A minibinder against a mycobacterial ESAT-6-like protein

A tryptophan lay in the middle of the binding site on this ESAT-6-like protein from Mycobacteroides, its broad ring set in a largely nonpolar helical surface. The binder was a 63-residue minibinder with two helices.

Target sequence: MTRFDVTPERLLEAAKFAQDTADGLIDRHQRVSQQVTALLDTGWTGQAADAYRKGWSEWDQGFRKVVTGLLHKVYIMQNNAASFANLDVNNAANMNDVGRNL

Starting binder sequence: MLDDDDDLDLEDAVKRLMDPEKWFKEIIKKPDKSKKGKRGKKKTEIADEISEITEEAKAAASL

Predicted starting complex, target first:
Amino acid sequence: MTRFDVTPERLLEAAKFAQDTADGLIDRHQRVSQQVTALLDTGWTGQAADAYRKGWSEWDQGFRKVVTGLLHKVYIMQNNAASFANLDVNNAANMNDVGRNL
Amino acid sequence: MLDDDDDLDLEDAVKRLMDPEKWFKEIIKKPDKSKKGKRGKKKTEIADEISEITEEAKAAASL
């Protein structure tokens, strides 16, 4: 048994899951960003605060790359599903023209 | 070298994301008297949330 039987419906389900996950990640990131900003805005200065700010900046940059990649993947999945569904609809219309074949 | 964004490997991006998350955990776990009071608790809560976000991003990257 192989795991390569991908239907447009399964692809759209995967795309929706990835989109919902990306939306949730963006929302949590915004909340964490507000907490980090509030922490740094409490008068916390010095080398420890600078190191914390730098680590946050690097994580934030990596997060944005991951989310961008996820959203690009969603776009690809949606386009592939639409192309595949159009082929299936055309084939079904040819085979299942109810007034003609049955 | 701006072109490495055009060749973004999602798996590689997740690996890079894990390095700063690990760094945050190391910063918080060091024996540091400055963690007293509200600042220390906030740093711990933020690190926990960053870890959860990172794990969710890892799961999403394997779709």
């Amino acid at each position: 048994m192989t795991r390569f039987d991908v239907t447009p419906e399964r692809l759209l389900e995967a795309a929706k899951f990835a989109q919902d996950t990306a939306d949730g990640l963006i929302d949590r990131h915004q909340r964490v960003s507000q907490q980090v900003t509030a922490l740094l805005d409490t008068g916390w200065t010095g080398q420890a605060a600078d190191a914390y700010r730098k680590g946050w900046s690097e994580w934030d940059q990596g997060f944005r790359k991951v989310v961008t990649g996820l959203l690009h993947k969603v776009y690809i999945m949606q386009n592939n599903a639409a192309s595949f569904a159009n082929l299936d609809v055309n084939n079904a219309a040819n085979m299942n023209d109810v007034g003609r074949n049955l | 070298m701006l072109d490495d964004d055009d060749d973004l490997d999602l798996e590689d991006a997740v690996k890079r994301l894990m390095d700063p998350e690990k760094w945050f955990k190391e910063i918080i776990k060091k024996p540091d008297k400055s963690k007293k009071g509200k600042r220390g608790k906030k740093k711990t809560e933020i690190a926990d949330e960053i870890s959860e976000i990172t794990e969710e991003a890892k799961a999403a990257a394997s779709l």

That tryptophan, target W59, met both binder helices, touching L17 and P20 in the first and I50, I53 and T54 in the second. Nearby, target R28 formed salt bridges with binder E49, E52 and E56. All structures and outcomes were computed rather than measured, with each shift in binding read from the score a structure prediction model gave the interface. Each candidate was made by changing the baseline, the best binder up to that point, and was compared with it.

1. The first candidate combined I46F and I53Y in the second helix. I46 had rested on target Q35, V36 and L39, and I53 on target R28, V32, W59 and F63. Predicted affinity decreased sharply, and the binder could not be placed reliably. Aromatic rings may have been too bulky for these close-fitting positions, although neither change was tested alone.

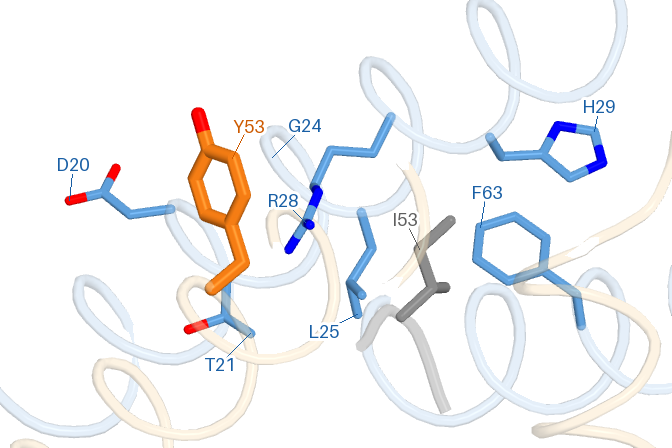
I53Y laid onto the baseline pose near target L25, R28, H29 and F63, with the old side chain gray, the new one orange and target residues blue. Dashes in these pictures mark polar contacts in a single prediction; a bond that most other predictions lack is treated as absent in the text.

2. I46D put an aspartate in place of the isoleucine lying against target Q35, V36 and L39. This candidate was far inferior by the score and gave no dependable pose. Pressing a charge against valine and leucine would strip it of water without supplying a partner, a likely reason for the loss.

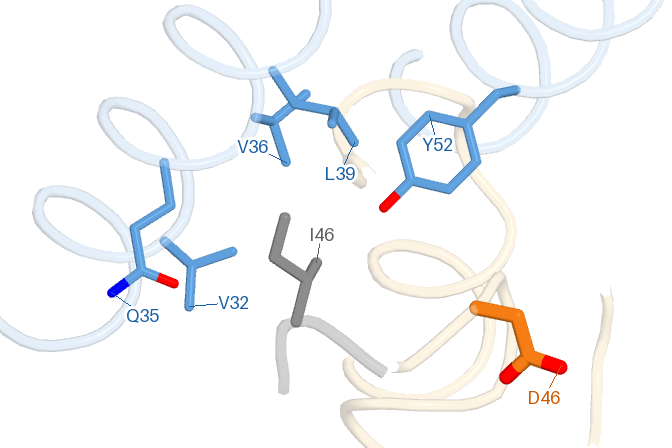
I46D laid onto the baseline pose beside target V32, Q35, V36 and L39.

3. I50Y and E52K came together. I50 had nestled among target V32, W56 and W59, while E52 had paired with target R28. The combination was predicted to be severely damaging, and its binding geometry was uncertain. Tyrosine may have crowded the tryptophans, lysine may have repelled the arginine, or both.

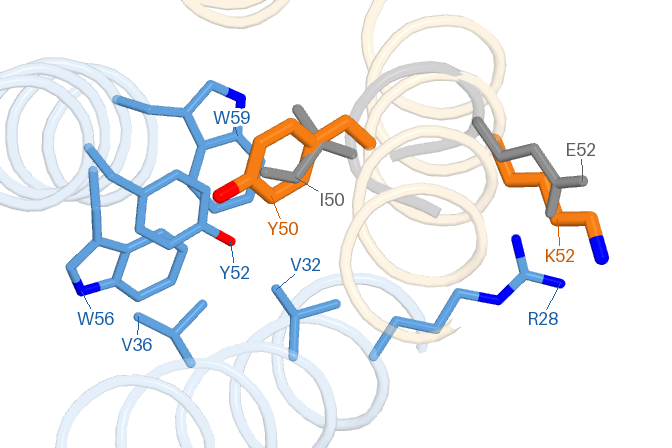
I50Y and E52K with target R28, V32, W56 and W59.

4. P20I replaced a first-helix proline that touched target E58 and W59. Predicted affinity increased, and the change entered the baseline. Isoleucine kept the same partners, while binder L17 gained target V66, binder I28 reached target Y52, and binder W23 traded target Y52 for K54. Proline lacks the amide hydrogen used in helical hydrogen bonding, so its removal plausibly let the helix settle better along the target.

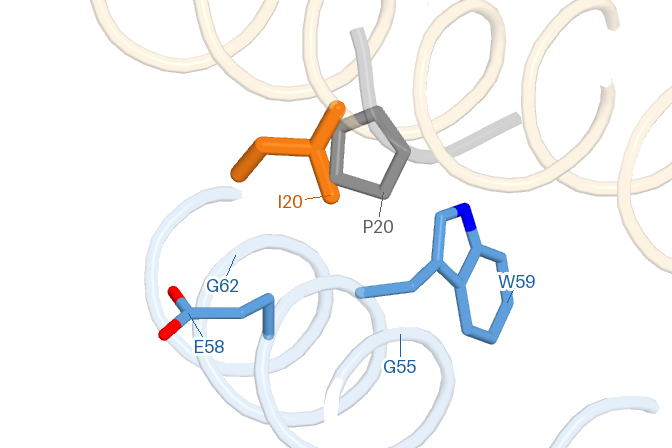
P20I with target G55, E58, W59 and G62.

5. F24M exchanged the ring lying over target Y52, G55 and W56 for a flexible side chain. Predicted affinity held about level, and the baseline was retained. Methionine met the same residues, with a few contacts shifting elsewhere, which suggested that nonpolar bulk served here even without aromaticity.

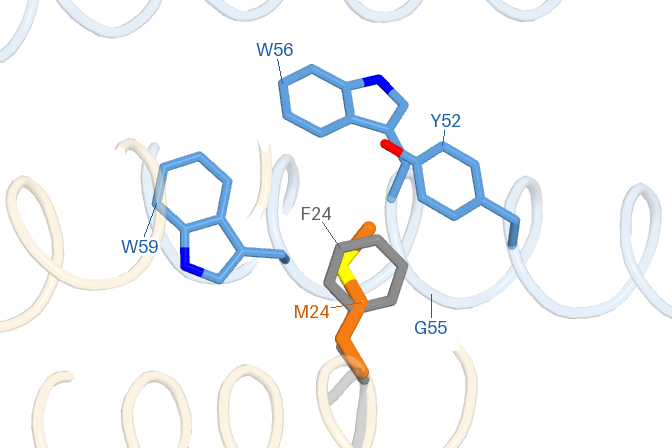
F24M with target Y52, G55, W56 and W59.

6. I28R introduced a charge where isoleucine had touched target Y52. The change was predicted to be tolerated but was not kept. Arginine found no lasting partner, while binder W23 and I27 took up contact with target Y52, perhaps compensating.

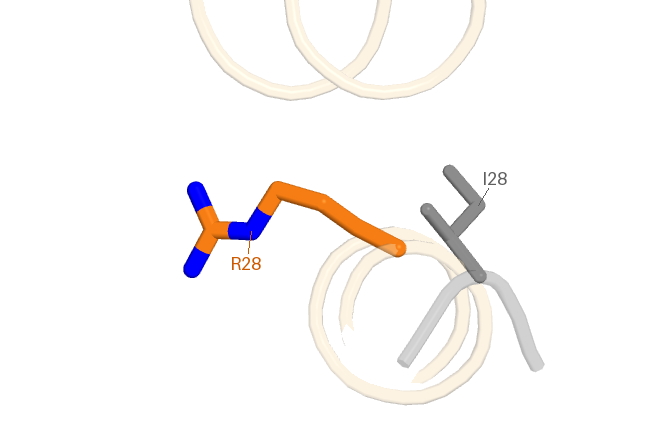
I28R with the old binder laid onto the new pose and no target residue near enough to draw.

7. L8Y altered a leucine early in the first helix that leaned on target H72. By the score, the candidate was equivalent to the baseline, which stayed in place. Tyrosine made no persistent contact, so this peripheral packing probably contributed little.

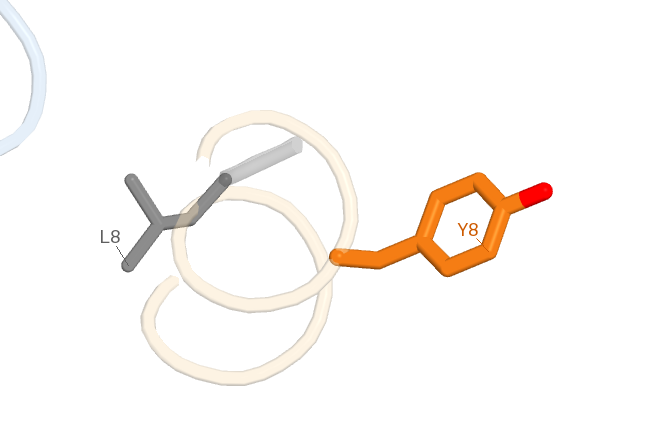
L8Y with the old binder laid onto the new pose and no target residue within drawing range.

8. E52W removed a glutamate that formed a salt bridge with target R28. Predicted affinity was essentially unchanged, and the glutamate stayed. Tryptophan only grazed the arginine. Binder E49 and E56 still paired with that residue, which may have made this bridge dispensable.

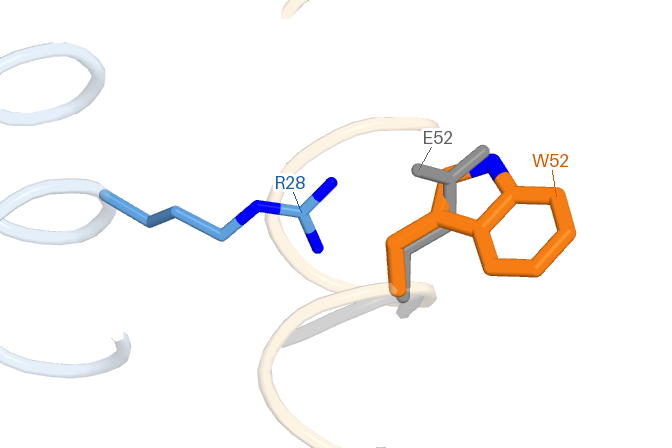
E52W beside target R28.

9. W23L shrank the side chain covering target K54 and G55. The candidate was neither superior nor inferior by the score and was set aside. Leucine had no stable contact with the target, implying that the tryptophan, for all its size, was not an anchor.

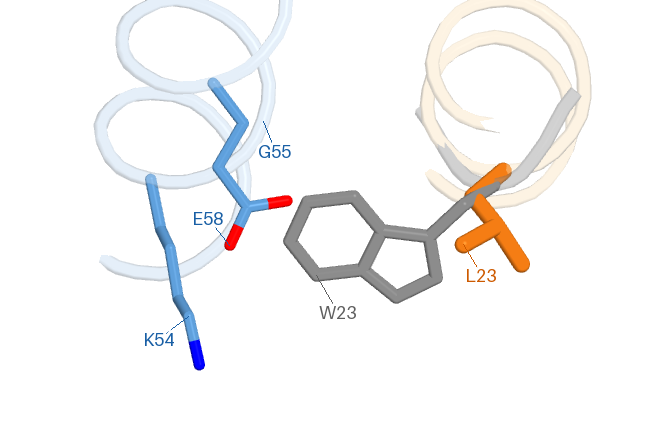
W23L with target K54, G55 and E58.

10. T54L replaced the threonine hydrogen-bonded to target W59. This was predicted to be tolerated, leaving the baseline as it was. Leucine merely brushed the ring, and contacts from binder I50 to target V32 and from binder L63 to target K73 lapsed. The threonine's hydrogen bond appeared to be expendable.

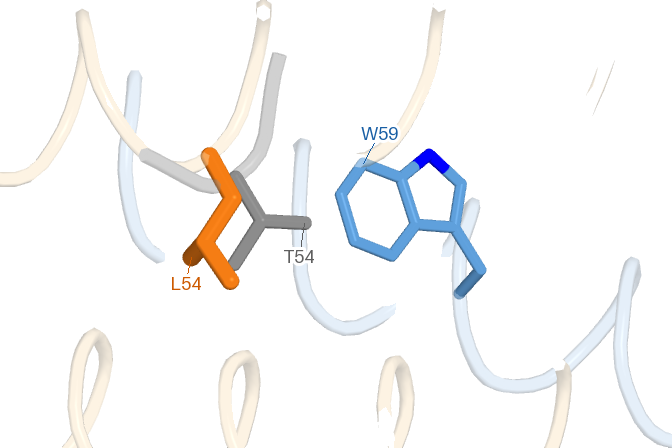
T54L beside target W59.

11. D9K in the first helix was paired with K30I in the connecting loop. Neither original residue had engaged the target consistently. The pair was predicted to be advantageous, and both changes joined P20I in the baseline. K9 remained without a partner, but I30 settled against target A48. Binder D32 gained a hydrogen bond to target W44 and binder D6 reached target H72, although binder R16 drew near the similarly charged target K65. Better seating of the loop was a plausible cause, but the two changes' contributions could not be separated.

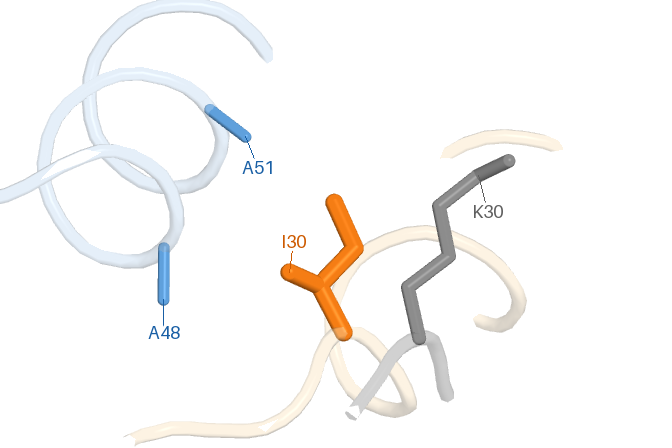
K30I with target A48 and A51.

12. S34E changed a loop serine with no regular target partner, and A57L enlarged an alanine touching target L25. Predicted affinity scarcely moved, and neither was carried forward. E34 stayed free, while L57 reached target L25, F63, V66 and V67. Binder I46, I53 and A60 lost their respective contacts with target L39, V32 and L70, so local gains may have been offset along the helix.

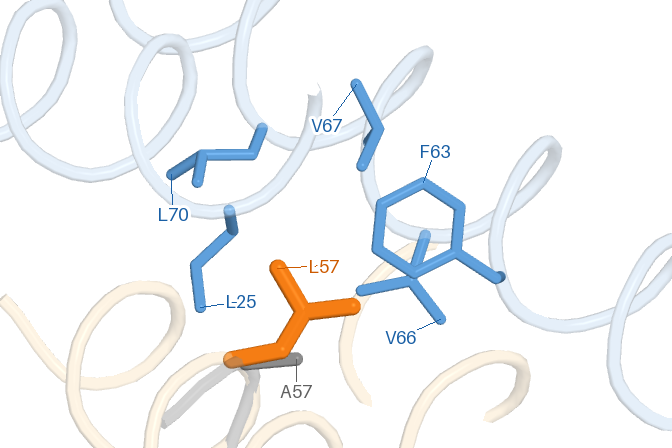
A57L among target L25, F63, V66, V67 and L70.

13. A57K and A60I replaced alanines that faced target L25 and L70, respectively. Predicted affinity decreased steeply, and no trustworthy arrangement of the complex emerged. Since leucine had been accommodated at binder position 57, lysine's charge in nonpolar surroundings was a likelier cause than size alone, though A60I may have contributed.

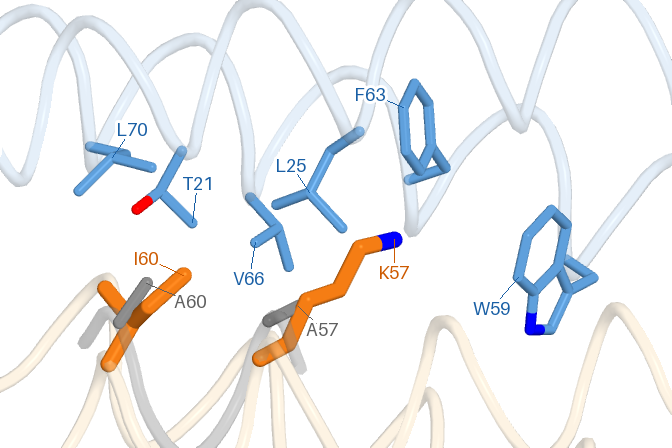
A57K and A60I with target T21, L25, F63, V66 and L70.

14. A13Q lengthened an alanine next to target V66, while E49D shortened a glutamate that bridged to target R28 and touched V32. The candidate was on a par with the baseline by the score and was not adopted. Q13 lay against target K65, and D49 kept target V32 but lost the salt bridge. As with E52W, the remaining acidic residues may have sufficed for the arginine.

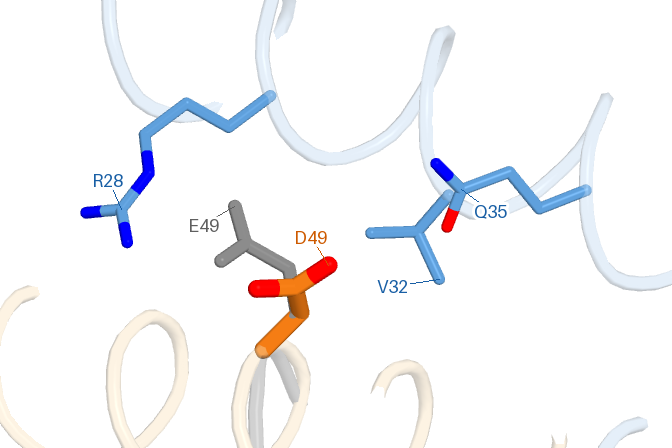
E49D with target R28, V32 and Q35.

15. L2T and A57N made two nonpolar positions polar. L2, near the binder's amino terminus, had touched target I76, and A57 had touched target L25. Together they were predicted to be highly damaging, leaving the pose unresolved. A57N was not isolated, but an amide buried without hydrogen-bond partners would fit the pattern seen with lysine and leucine at that position.

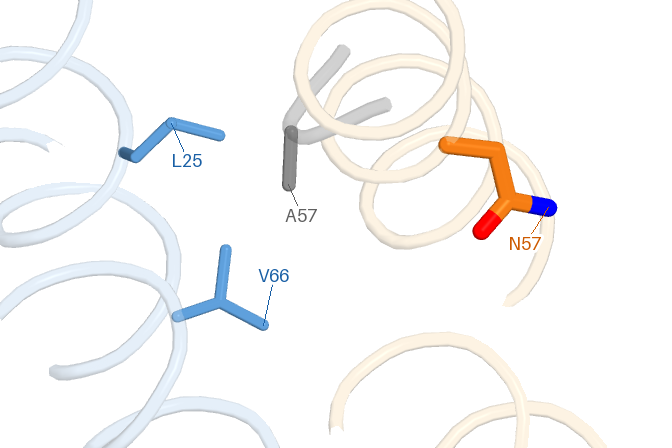
A57N laid onto the baseline pose near target L25 and V66.

16. I30K restored the loop lysine in place of the isoleucine on target A48, and I50Y again replaced the isoleucine among target V32, W56 and W59. The result was greatly inferior by the score, with no credible pose. Earlier baselines had docked with K30, whereas both candidates bearing Y50 had lost their footing. Suspicion therefore fell on the tyrosine, probably too large or too polar for this recess.

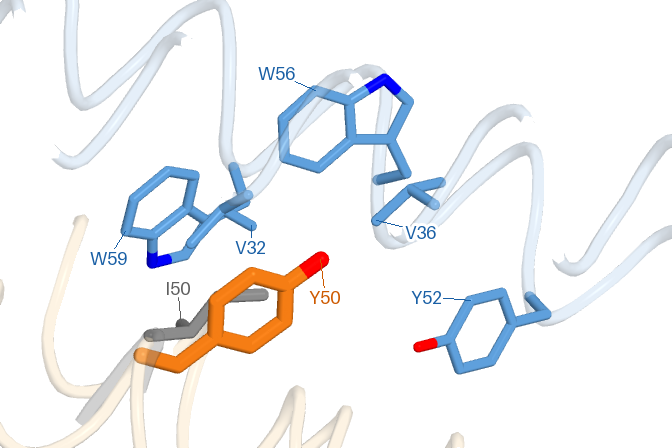
I50Y with target V32, V36, Y52, W56 and W59.

17. R39D reversed the charge of a residue lying along target L39 and W44, and A60L extended the alanine on target L70. Predicted affinity remained about the same, and the baseline stood. D39 kept only target L39, while binder K35 took up target W44. L60 added target A18, T21 and A22, but binder I46 and I53 each lost some packing, so the exchanges may have cancelled out.

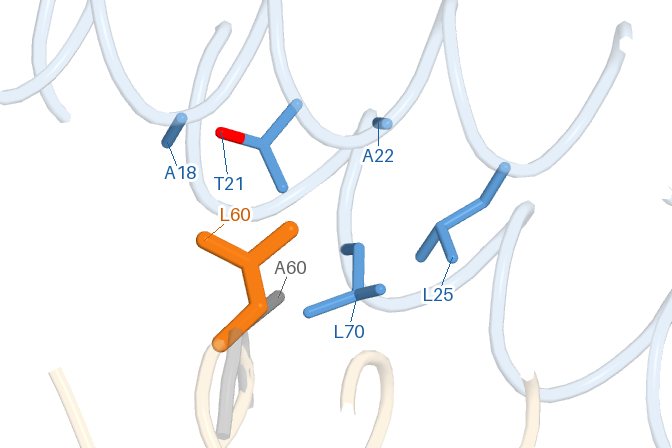
A60L with target A18, T21, A22, L25 and L70.

The best design overall was candidate 11, carrying D9K, P20I and K30I. It was far superior to the starting binder by the score, and its interface was predicted with confidence.

Final binder sequence: MLDDDDDLKLEDAVKRLMDIEKWFKEIIKIPDKSKKGKRGKKKTEIADEISEITEEAKAAASL

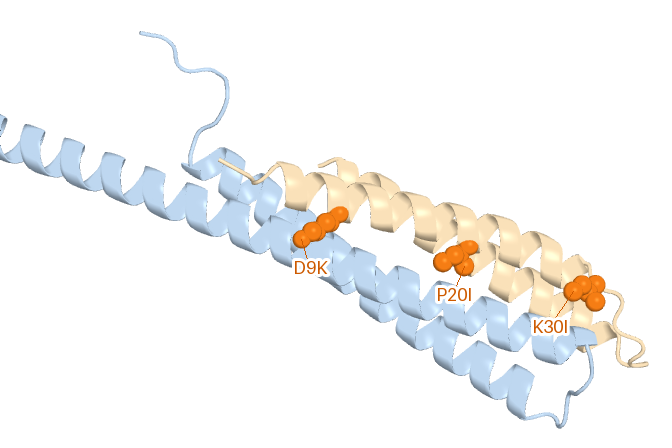
The whole final complex, with the target pale blue, the binder pale orange and the side chains from D9K, P20I and K30I as orange spheres.

Taken together, the predictions favored a binder that laid two helices over the nonpolar surface around target W59. In the second helix they favored isoleucine at positions 46, 50 and 53, facing target V32, V36, L39, W56, W59 and F63, and a nonpolar residue at position 57. Alanine sufficed there and at 60, since leucine added contacts without a predicted gain. In the first helix they favored isoleucine over proline at 20, alongside L17, and accepted phenylalanine or methionine at 24. In the loop they favored isoleucine at 30 against target A48, a gain seen only in company with D9K.

The predictions were lenient about binder positions 8, 23, 28 and 54, and about losing an individual salt bridge to target R28 while the others remained. They argued most directly against aspartate at binder position 46. On the less certain evidence of paired changes, they also argued against aromatic rings at 46, 50 and 53, and against charged or polar side chains at 57.